Side-chain substitutions in a minibinder against the ribonuclease VapC

The target is the bacterial ribonuclease VapC: MRFWDSSAIIPLLVDESWSRGVLAEYVRDPEIVVWWATPVECVSALARLERESRLTAAELSEALARLDELALAWHEVQPIDRARQIATRLLRTHGLRAADAFQLAAAISASEERAGSVSLVTLDGRLAAAADREGFRVVNPAG

The starting design is a 76-residue minibinder: GPLTPEEAIEAFLEFIEEEDIDIDVVDAEAEPYAGSSASSSSKAALFEITVTLRDEDGVEYQVRYLLSTFFRRAGQ

Backbone model:
Amino acid sequence: MRFWDSSAIIPLLVDESWSRGVLAEYVRDPEIVVWWATPVECVSALARLERESRLTAAELSEALARLDELALAWHEVQPIDRARQIATRLLRTHGLRAADAFQLAAAISASEERAGSVSLVTLDGRLAAAADREGFRVVNPAG
Amino acid sequence: GPLTPEEAIEAFLEFIEEEDIDIDVVDAEAEPYAGSSASSSSKAALFEITVTLRDEDGVEYQVRYLLSTFFRRAGQ
Repeated sequence: MRFWDSSAIIPLLVDESWSRGVLAEYVRDPEIVVWWATPVECVSALARLERESRLTAAELSEALARLDELALAWHEVQPIDRARQIATRLLRTHGLRAADAFQLAAAISASEERAGSVSLVTLDGRLAAAADREGFRVVNPAG
Repeated sequence: GPLTPEEAIEAFLEFIEEEDIDIDVVDAEAEPYAGSSASSSSKAALFEITVTLRDEDGVEYQVRYLLSTFFRRAGQ
């Protein structure tokens, strides 16, 4: 089981330079945990790609269908008070945007619920650095 | 058209070889994914592959994949 940042989910939904590397990480461990708001973050990113003409309307529709299928099987960290408290603390010690602080807070919450360590999958360098400082094993297919 | 369970397993095994993924596949069997619903934007048959893997100590364990999501043709 690994926690997946929204930046790592997008390459599973659309064909881009990191898609094979990210799919390889899914094959190594297909149990995905995400933040509750990850579907919204993904729709936002996909809609932006269409507005920028980097996806056609047909490609967007297909990517949204793949997102729906993934969401059937993944686990979502719920937006309870603990997640908000952790995110607030993270913002005081890391240079993160609020959305990224919530994702890292969700990863911390997921790791507290497990007996073992949880790896974090991300393509975002700032989130990767913050997660490493929080003691996560970081998987970054982009490097 | 949509991949059959057999085609999806073949594509999965080919991907593992092509990407040099260090997992030892003992067996793979397909089942219809029971979590499908009418609210899904995909109406294609969604199936789950139960894969038996072997670790470095020779212990076998099972892992489940939604291979139809990743090893099917667009617009199925």

The site is mostly helical. The binder's first helix lies against target Arg20, Leu23, Ala24 and Val27, its third strand runs past target Tyr26 and Pro30, and neighbouring residues reach the target helix carrying Arg66 and Glu69. All structures are computed, not measured, as is every verdict on whether binding improves, worsens or holds. Each trial modifies the running best, initially the starting design.

Trial 1, I21F with I23H, is expected to hurt badly. In the binder's loop, Phe21 meets target Ala24, Val27 and Arg28 as isoleucine did, while His23 loses a faint contact with Val27. The binder shifts and its Ile16 leaves target Val27, perhaps because the rings fit this surface less comfortably.

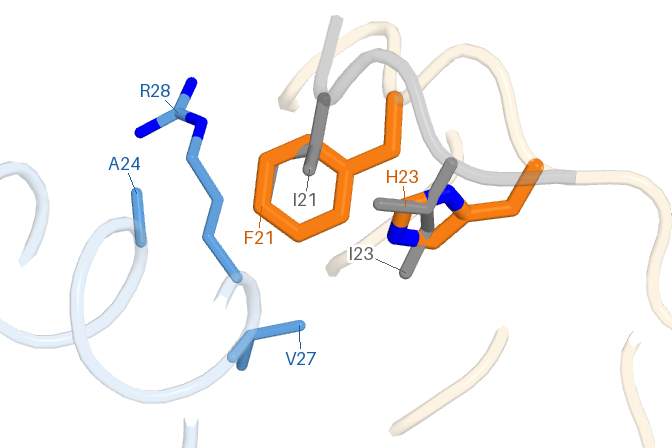
I21F and I23H beside target Ala24, Val27 and Arg28, with old side chains gray, new ones orange and target residues blue. These views use one predicted model apiece and draw its polar contacts as dashes; only those that persist from model to model count as bonds in the text.

Trial 2, S41V, should make little difference. This binder loop serine has no stable partner, and valine only grazes target Ser61, so the substitution is not kept.

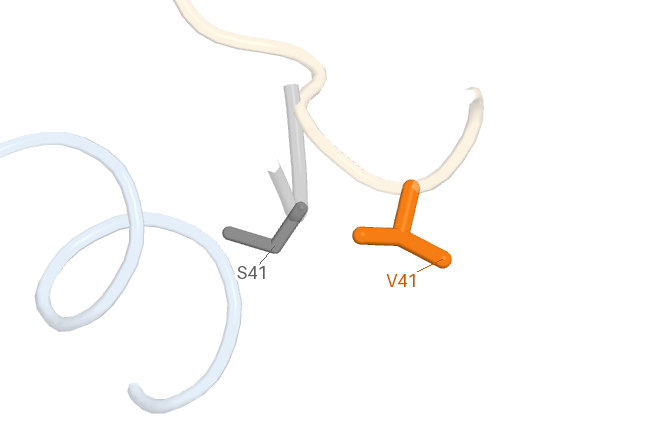
S41V, with the old binder laid onto the new pose and no target residue near enough to draw.

In trial 3, F15L and E19Q are predicted to hurt. On the binder's helix, Phe15 spans target Arg20, Leu23, Ala24 and Val27, and Glu19 forms a salt bridge with Arg20. In a shifted pose, both replacements reach only Leu23. The smaller hydrophobic surface and the missing charge could each contribute.

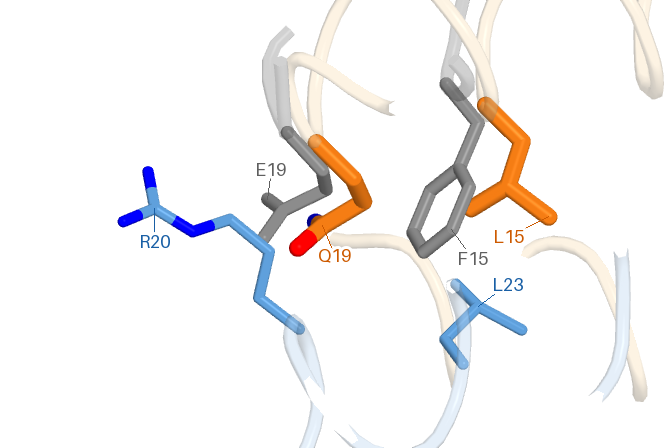
F15L and E19Q near target Arg20 and Leu23, with the old binder laid onto the new pose.

Trial 4 combines I21Q and T69Y, which are expected to hurt severely. Polar Gln21 lets go of target Ala24, Val27 and Arg28. Binder Thr69 touched target Arg66 and hydrogen-bonded to Glu69, whereas the larger tyrosine lies against target Leu12, Tyr26 and Leu70 as the binder moves. The new packing apparently cannot repay the losses.

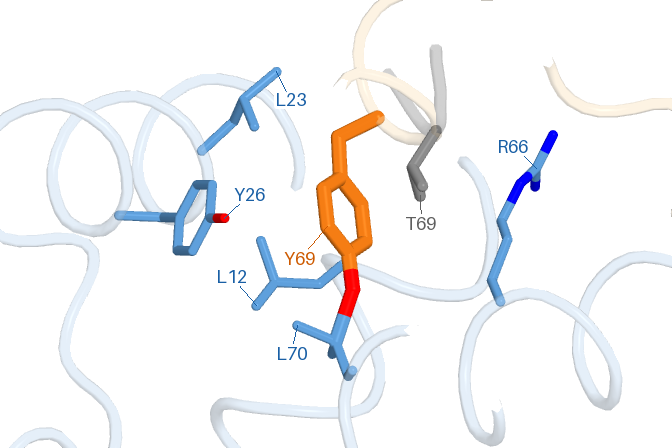
T69Y among target Leu12, Tyr26, Arg66 and Leu70, with the old binder laid onto the new pose.

Trial 5 combines L46F and F70A, which are expected to help. On the binder's second strand, position 46 trades target Glu69 for Leu13, Val14 and Arg66, whose aliphatic surfaces and flat guanidinium suit a ring. Binder loop position 70 gives up target Leu12, Leu23, Tyr26 and Leu70 for Ser19. The pose changes, bringing binder Glu19 to target Ala24 and Arg28, and binder Tyr33 to target Arg66. This trial cannot divide the credit, and both substitutions enter the running best.

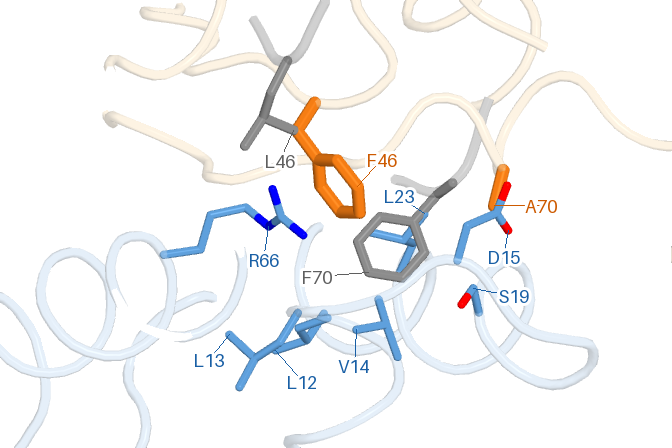
L46F and F70A with target Leu13, Val14, Ser19, Leu23 and Arg66, the old binder laid onto the new pose.

Trial 6, F46W, leaves predicted binding about level. Tryptophan keeps target Leu13, Val14 and Arg66 and adds Leu12, but losses elsewhere include the salt bridge from binder Arg73 to target Asp15. The patch seems to accept a larger ring without net gain, and Phe46 stays.

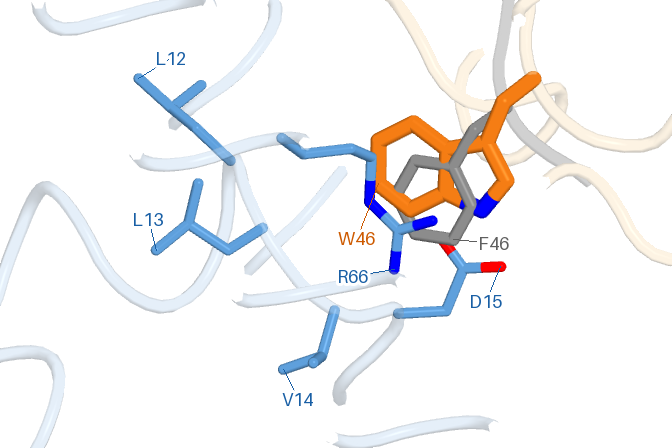
F46W against target Leu12, Leu13, Val14, Asp15 and Arg66.

Y33F and E48F, in trial 7, are predicted to help. Binder loop residue 33 sheds its hydroxyl, keeps target Arg66 and Glu69, and adds Ala65. On the second strand, binder Glu48 held a negative charge near target Glu69, and phenylalanine now rests against that side chain. Relief of repulsion is plausible, though neither substitution is tested alone. Both are carried forward.

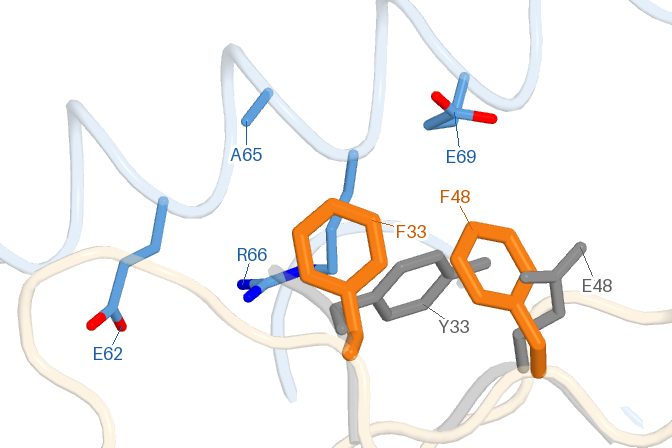
Y33F and E48F beside target Glu62, Ala65, Arg66 and Glu69.

Trial 8 makes F12P and F46W, and is expected to hurt greatly. Binder Phe12 lay against target Val27, and Phe46 against Leu13, Val14 and Arg66, but the variant cannot be placed reliably on the target. Since Trp46 was tolerated earlier, suspicion falls on proline, which lacks the backbone NH needed within the binder's helix.

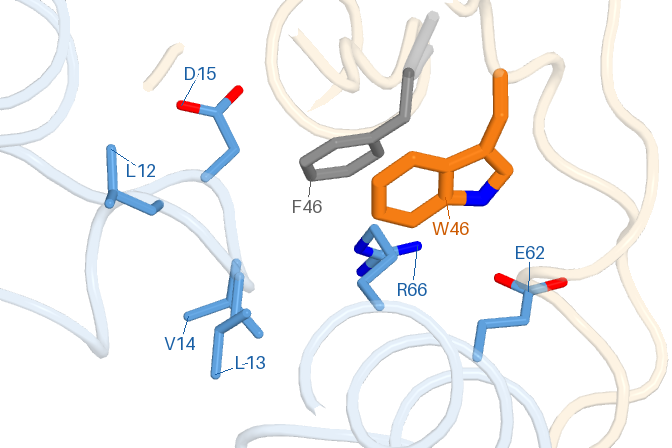
F46W near target Leu13, Val14 and Arg66, with the variant laid onto the earlier design's pose.

In trial 9, F46V with L66V is predicted to hurt. Binder Val46 retains target Arg66 but falls short of Leu13 and Val14. On the third strand, binder residue 66 keeps its backbone hydrogen bond to target Tyr26 while its side chain moves from Arg66 to Glu69. The uncovered hydrophobic patch is a likely cost.

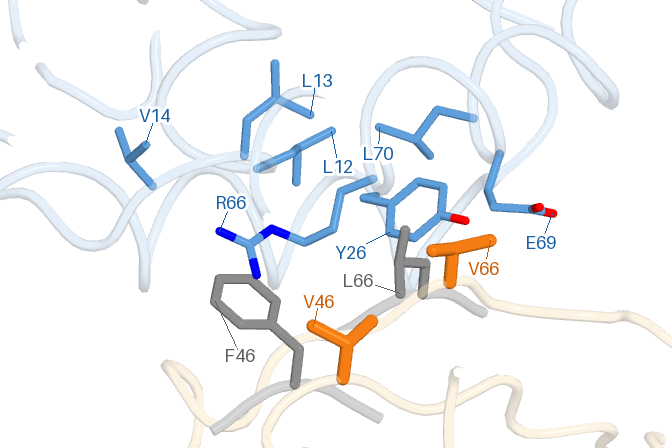
L66V and F46V with target Leu13, Val14, Tyr26, Arg66 and Glu69.

Trial 10 introduces A45D and F46P, and the prediction is that they hurt. Binder loop position 45 has no lasting target contact either way. Pro46 touches target Glu62 and Arg66, abandoning Leu13 and Val14, and may also disturb its own strand.

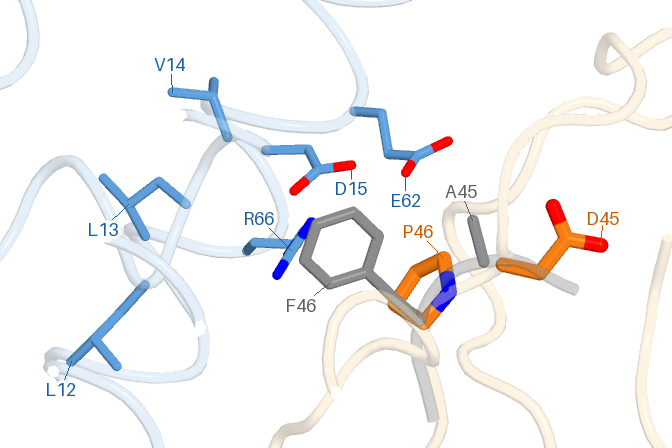
F46P and A45D near target Leu13, Val14, Glu62 and Arg66.

F15N and E18Q make up trial 11 and are expected to hurt considerably. Where binder Phe15 covered target Arg20, Leu23 and Ala24, asparagine merely brushes Ala24. Neutral Gln18 loses the salt bridge to target Arg20. As in trial 3, the helix surrenders a ring and a charge together, so their shares are unknown.

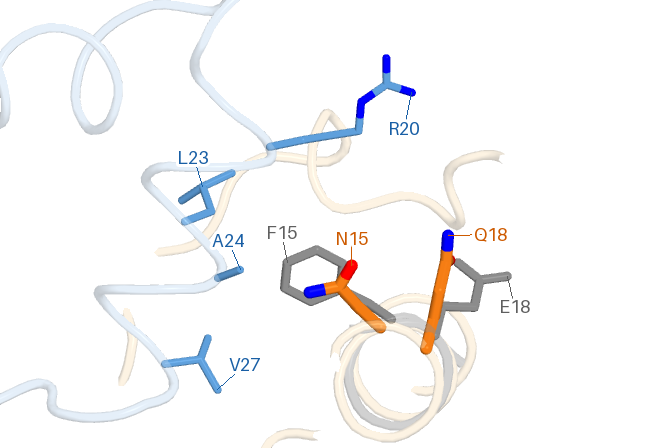
F15N and E18Q facing target Arg20, Leu23, Ala24 and Val27.

Trial 12, I16L with L66D, is predicted to hurt a great deal. Either residue at binder position 16 only skims target Val27. Binder Asp66 keeps the backbone bond to target Tyr26 but loses Arg66, despite their opposite charges, and binder Phe46 leaves target Leu13 and Val14. A carboxylate is probably costly to shield from water here.

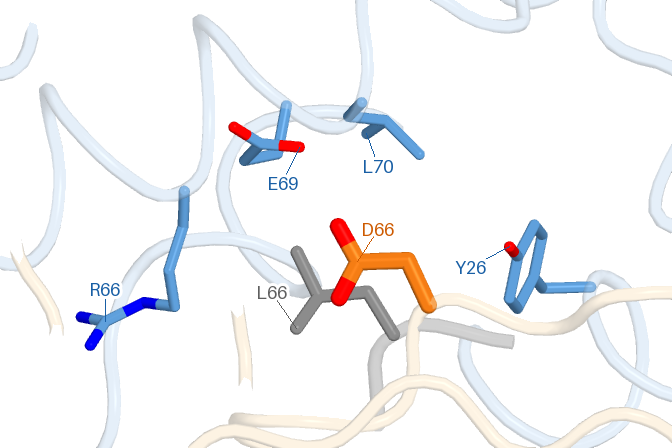
L66D beside target Tyr26, Arg66, Glu69 and Leu70.

Trial 13 pairs F33V with Y65I, which is expected to hurt sharply. Binder Val33 keeps target Arg66 but loses Ala65 and Glu69. On the third strand, binder Tyr65 lay against target Tyr26, Val27 and Pro30 and hydrogen-bonded to the Val27 backbone; isoleucine retains only Tyr26. Losing either aromatic side chain could be responsible.

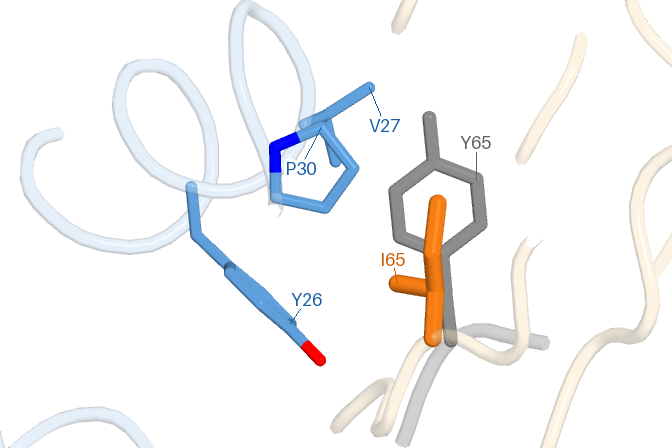
Y65I with target Tyr26, Val27 and Pro30.

In trial 14, I23L and Y65L are predicted to hurt badly. Binder Leu23 makes fuller contact with target Val27, but binder Leu65 settles on target Leu23 and Tyr26, without Val27, Pro30 or the hydrogen bond. Binder Phe33 and Phe46 also lose contacts, suggesting that the disturbance spreads across the interface.

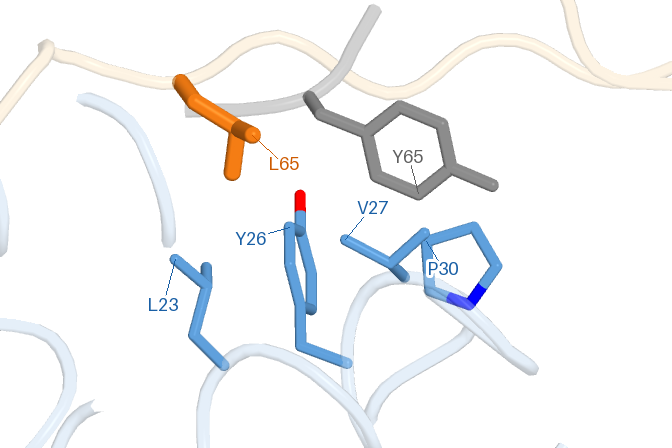
Y65L with target Leu23, Tyr26, Val27 and Pro30.

Trial 15, S37L with L66F, is expected to be roughly neutral. Binder loop position 37 stays free of the target. Binder Phe66 preserves the backbone bond to target Tyr26 and extends from Arg66 to Glu69 and Leu70, while binder Phe46 loses target Val14. Gain and loss may cancel, and the running best stands.

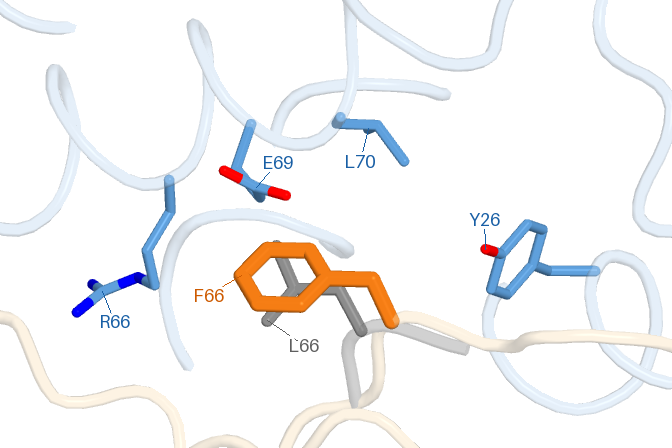
L66F beside target Tyr26, Arg66, Glu69 and Leu70.

Y65I and R73H, in trial 16, are predicted to hurt severely. Binder Ile65 touches target Tyr26 and Val27 but loses Pro30 and the hydrogen bond, and His73 in the binder's loop drops the salt bridge to target Asp15. The backbone bond from binder Leu66 to target Tyr26 also goes, suggesting a poorly seated strand.

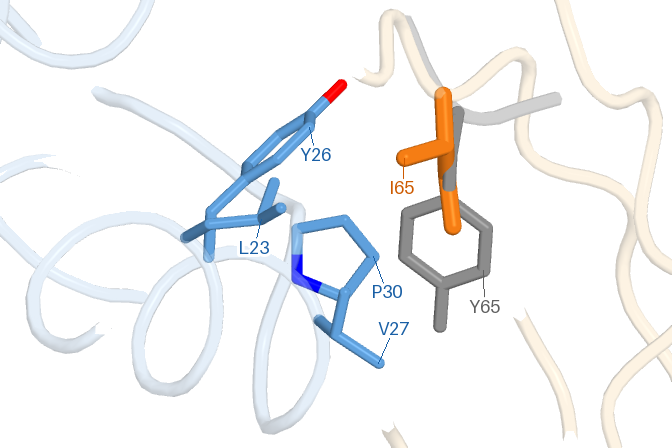
Y65I near target Leu23, Tyr26, Val27 and Pro30.

Trial 17 brings Y65M and S68I, expected to hurt greatly. Binder Ile68 lightly brushes a wider area around target Leu23 than serine did. Binder Met65 still reaches target Tyr26, Val27 and Pro30, but without the hydrogen bond. Tyrosine's ring and hydroxyl may therefore matter beyond simple coverage, although Ile68 could share the blame.

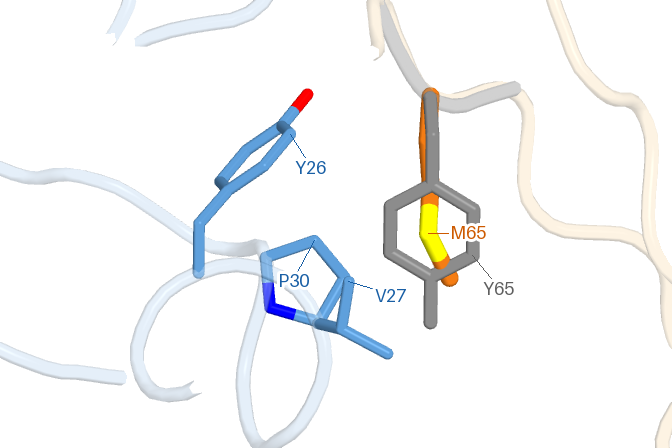
Y65M against target Tyr26, Val27 and Pro30.

Trial 18, F46L, is predicted to hurt. Restoring the binder's original leucine keeps target Arg66 but releases Leu13 and Val14. This single substitution isolates the value of Phe46, and reach seems to explain it: phenylalanine and tryptophan can cover that patch, while leucine, valine and proline do not.

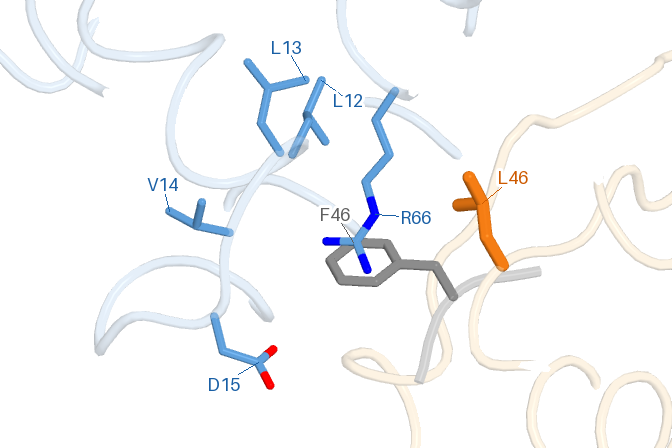
F46L with target Leu12, Leu13, Val14, Asp15 and Arg66.

Trial 19, F71M, is predicted to help. This binder loop residue keeps its backbone hydrogen bond to target Arg20 and no longer rests on Leu23. The contacts do not explain the gain. Met71 joins the running best.

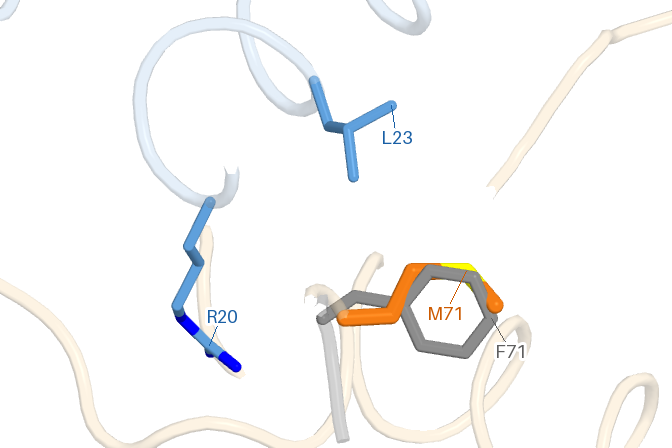
F71M beside target Arg20 and Leu23.

The best design overall carries Y33F, L46F, E48F, F70A and F71M. Its interface is modelled with confidence, and it is predicted to bind far better than the start. Its sequence is: GPLTPEEAIEAFLEFIEEEDIDIDVVDAEAEPFAGSSASSSSKAAFFFITVTLRDEDGVEYQVRYLLSTAMRRAGQ

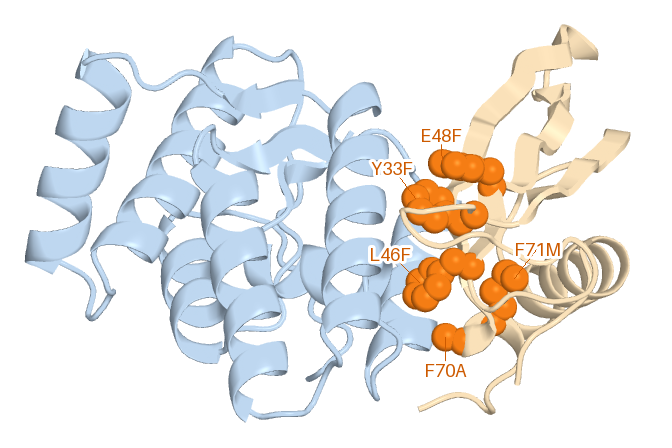
The final complex, with the target pale blue, the binder pale orange and side chains that differ from the start as orange spheres.

The predictions favor an aromatic ring at binder position 46, reaching target Leu13, Val14 and Arg66. They also favor Tyr65 against target Tyr26, Val27 and Pro30, with its hydrogen bond intact; every variant replacing it fares far worse, though each carries a second substitution. Next to it, binder position 66 suits leucine or phenylalanine, with its backbone bonded to target Tyr26.

Paired substitutions further support binder Phe33 and Phe48 beside target Glu69, Phe15 and Ile21 along the target helix bearing Ala24, Glu18 and Glu19 opposite target Arg20, and Arg73 opposite target Asp15. Bulk is not favored everywhere: binder position 71 prefers methionine to phenylalanine, and alanine suffices at 70. The models argue against non-aromatic residues at binder positions 46 and 65, proline within the first helix, polar replacements at 15 and 21, and negative charge at 48 or 66.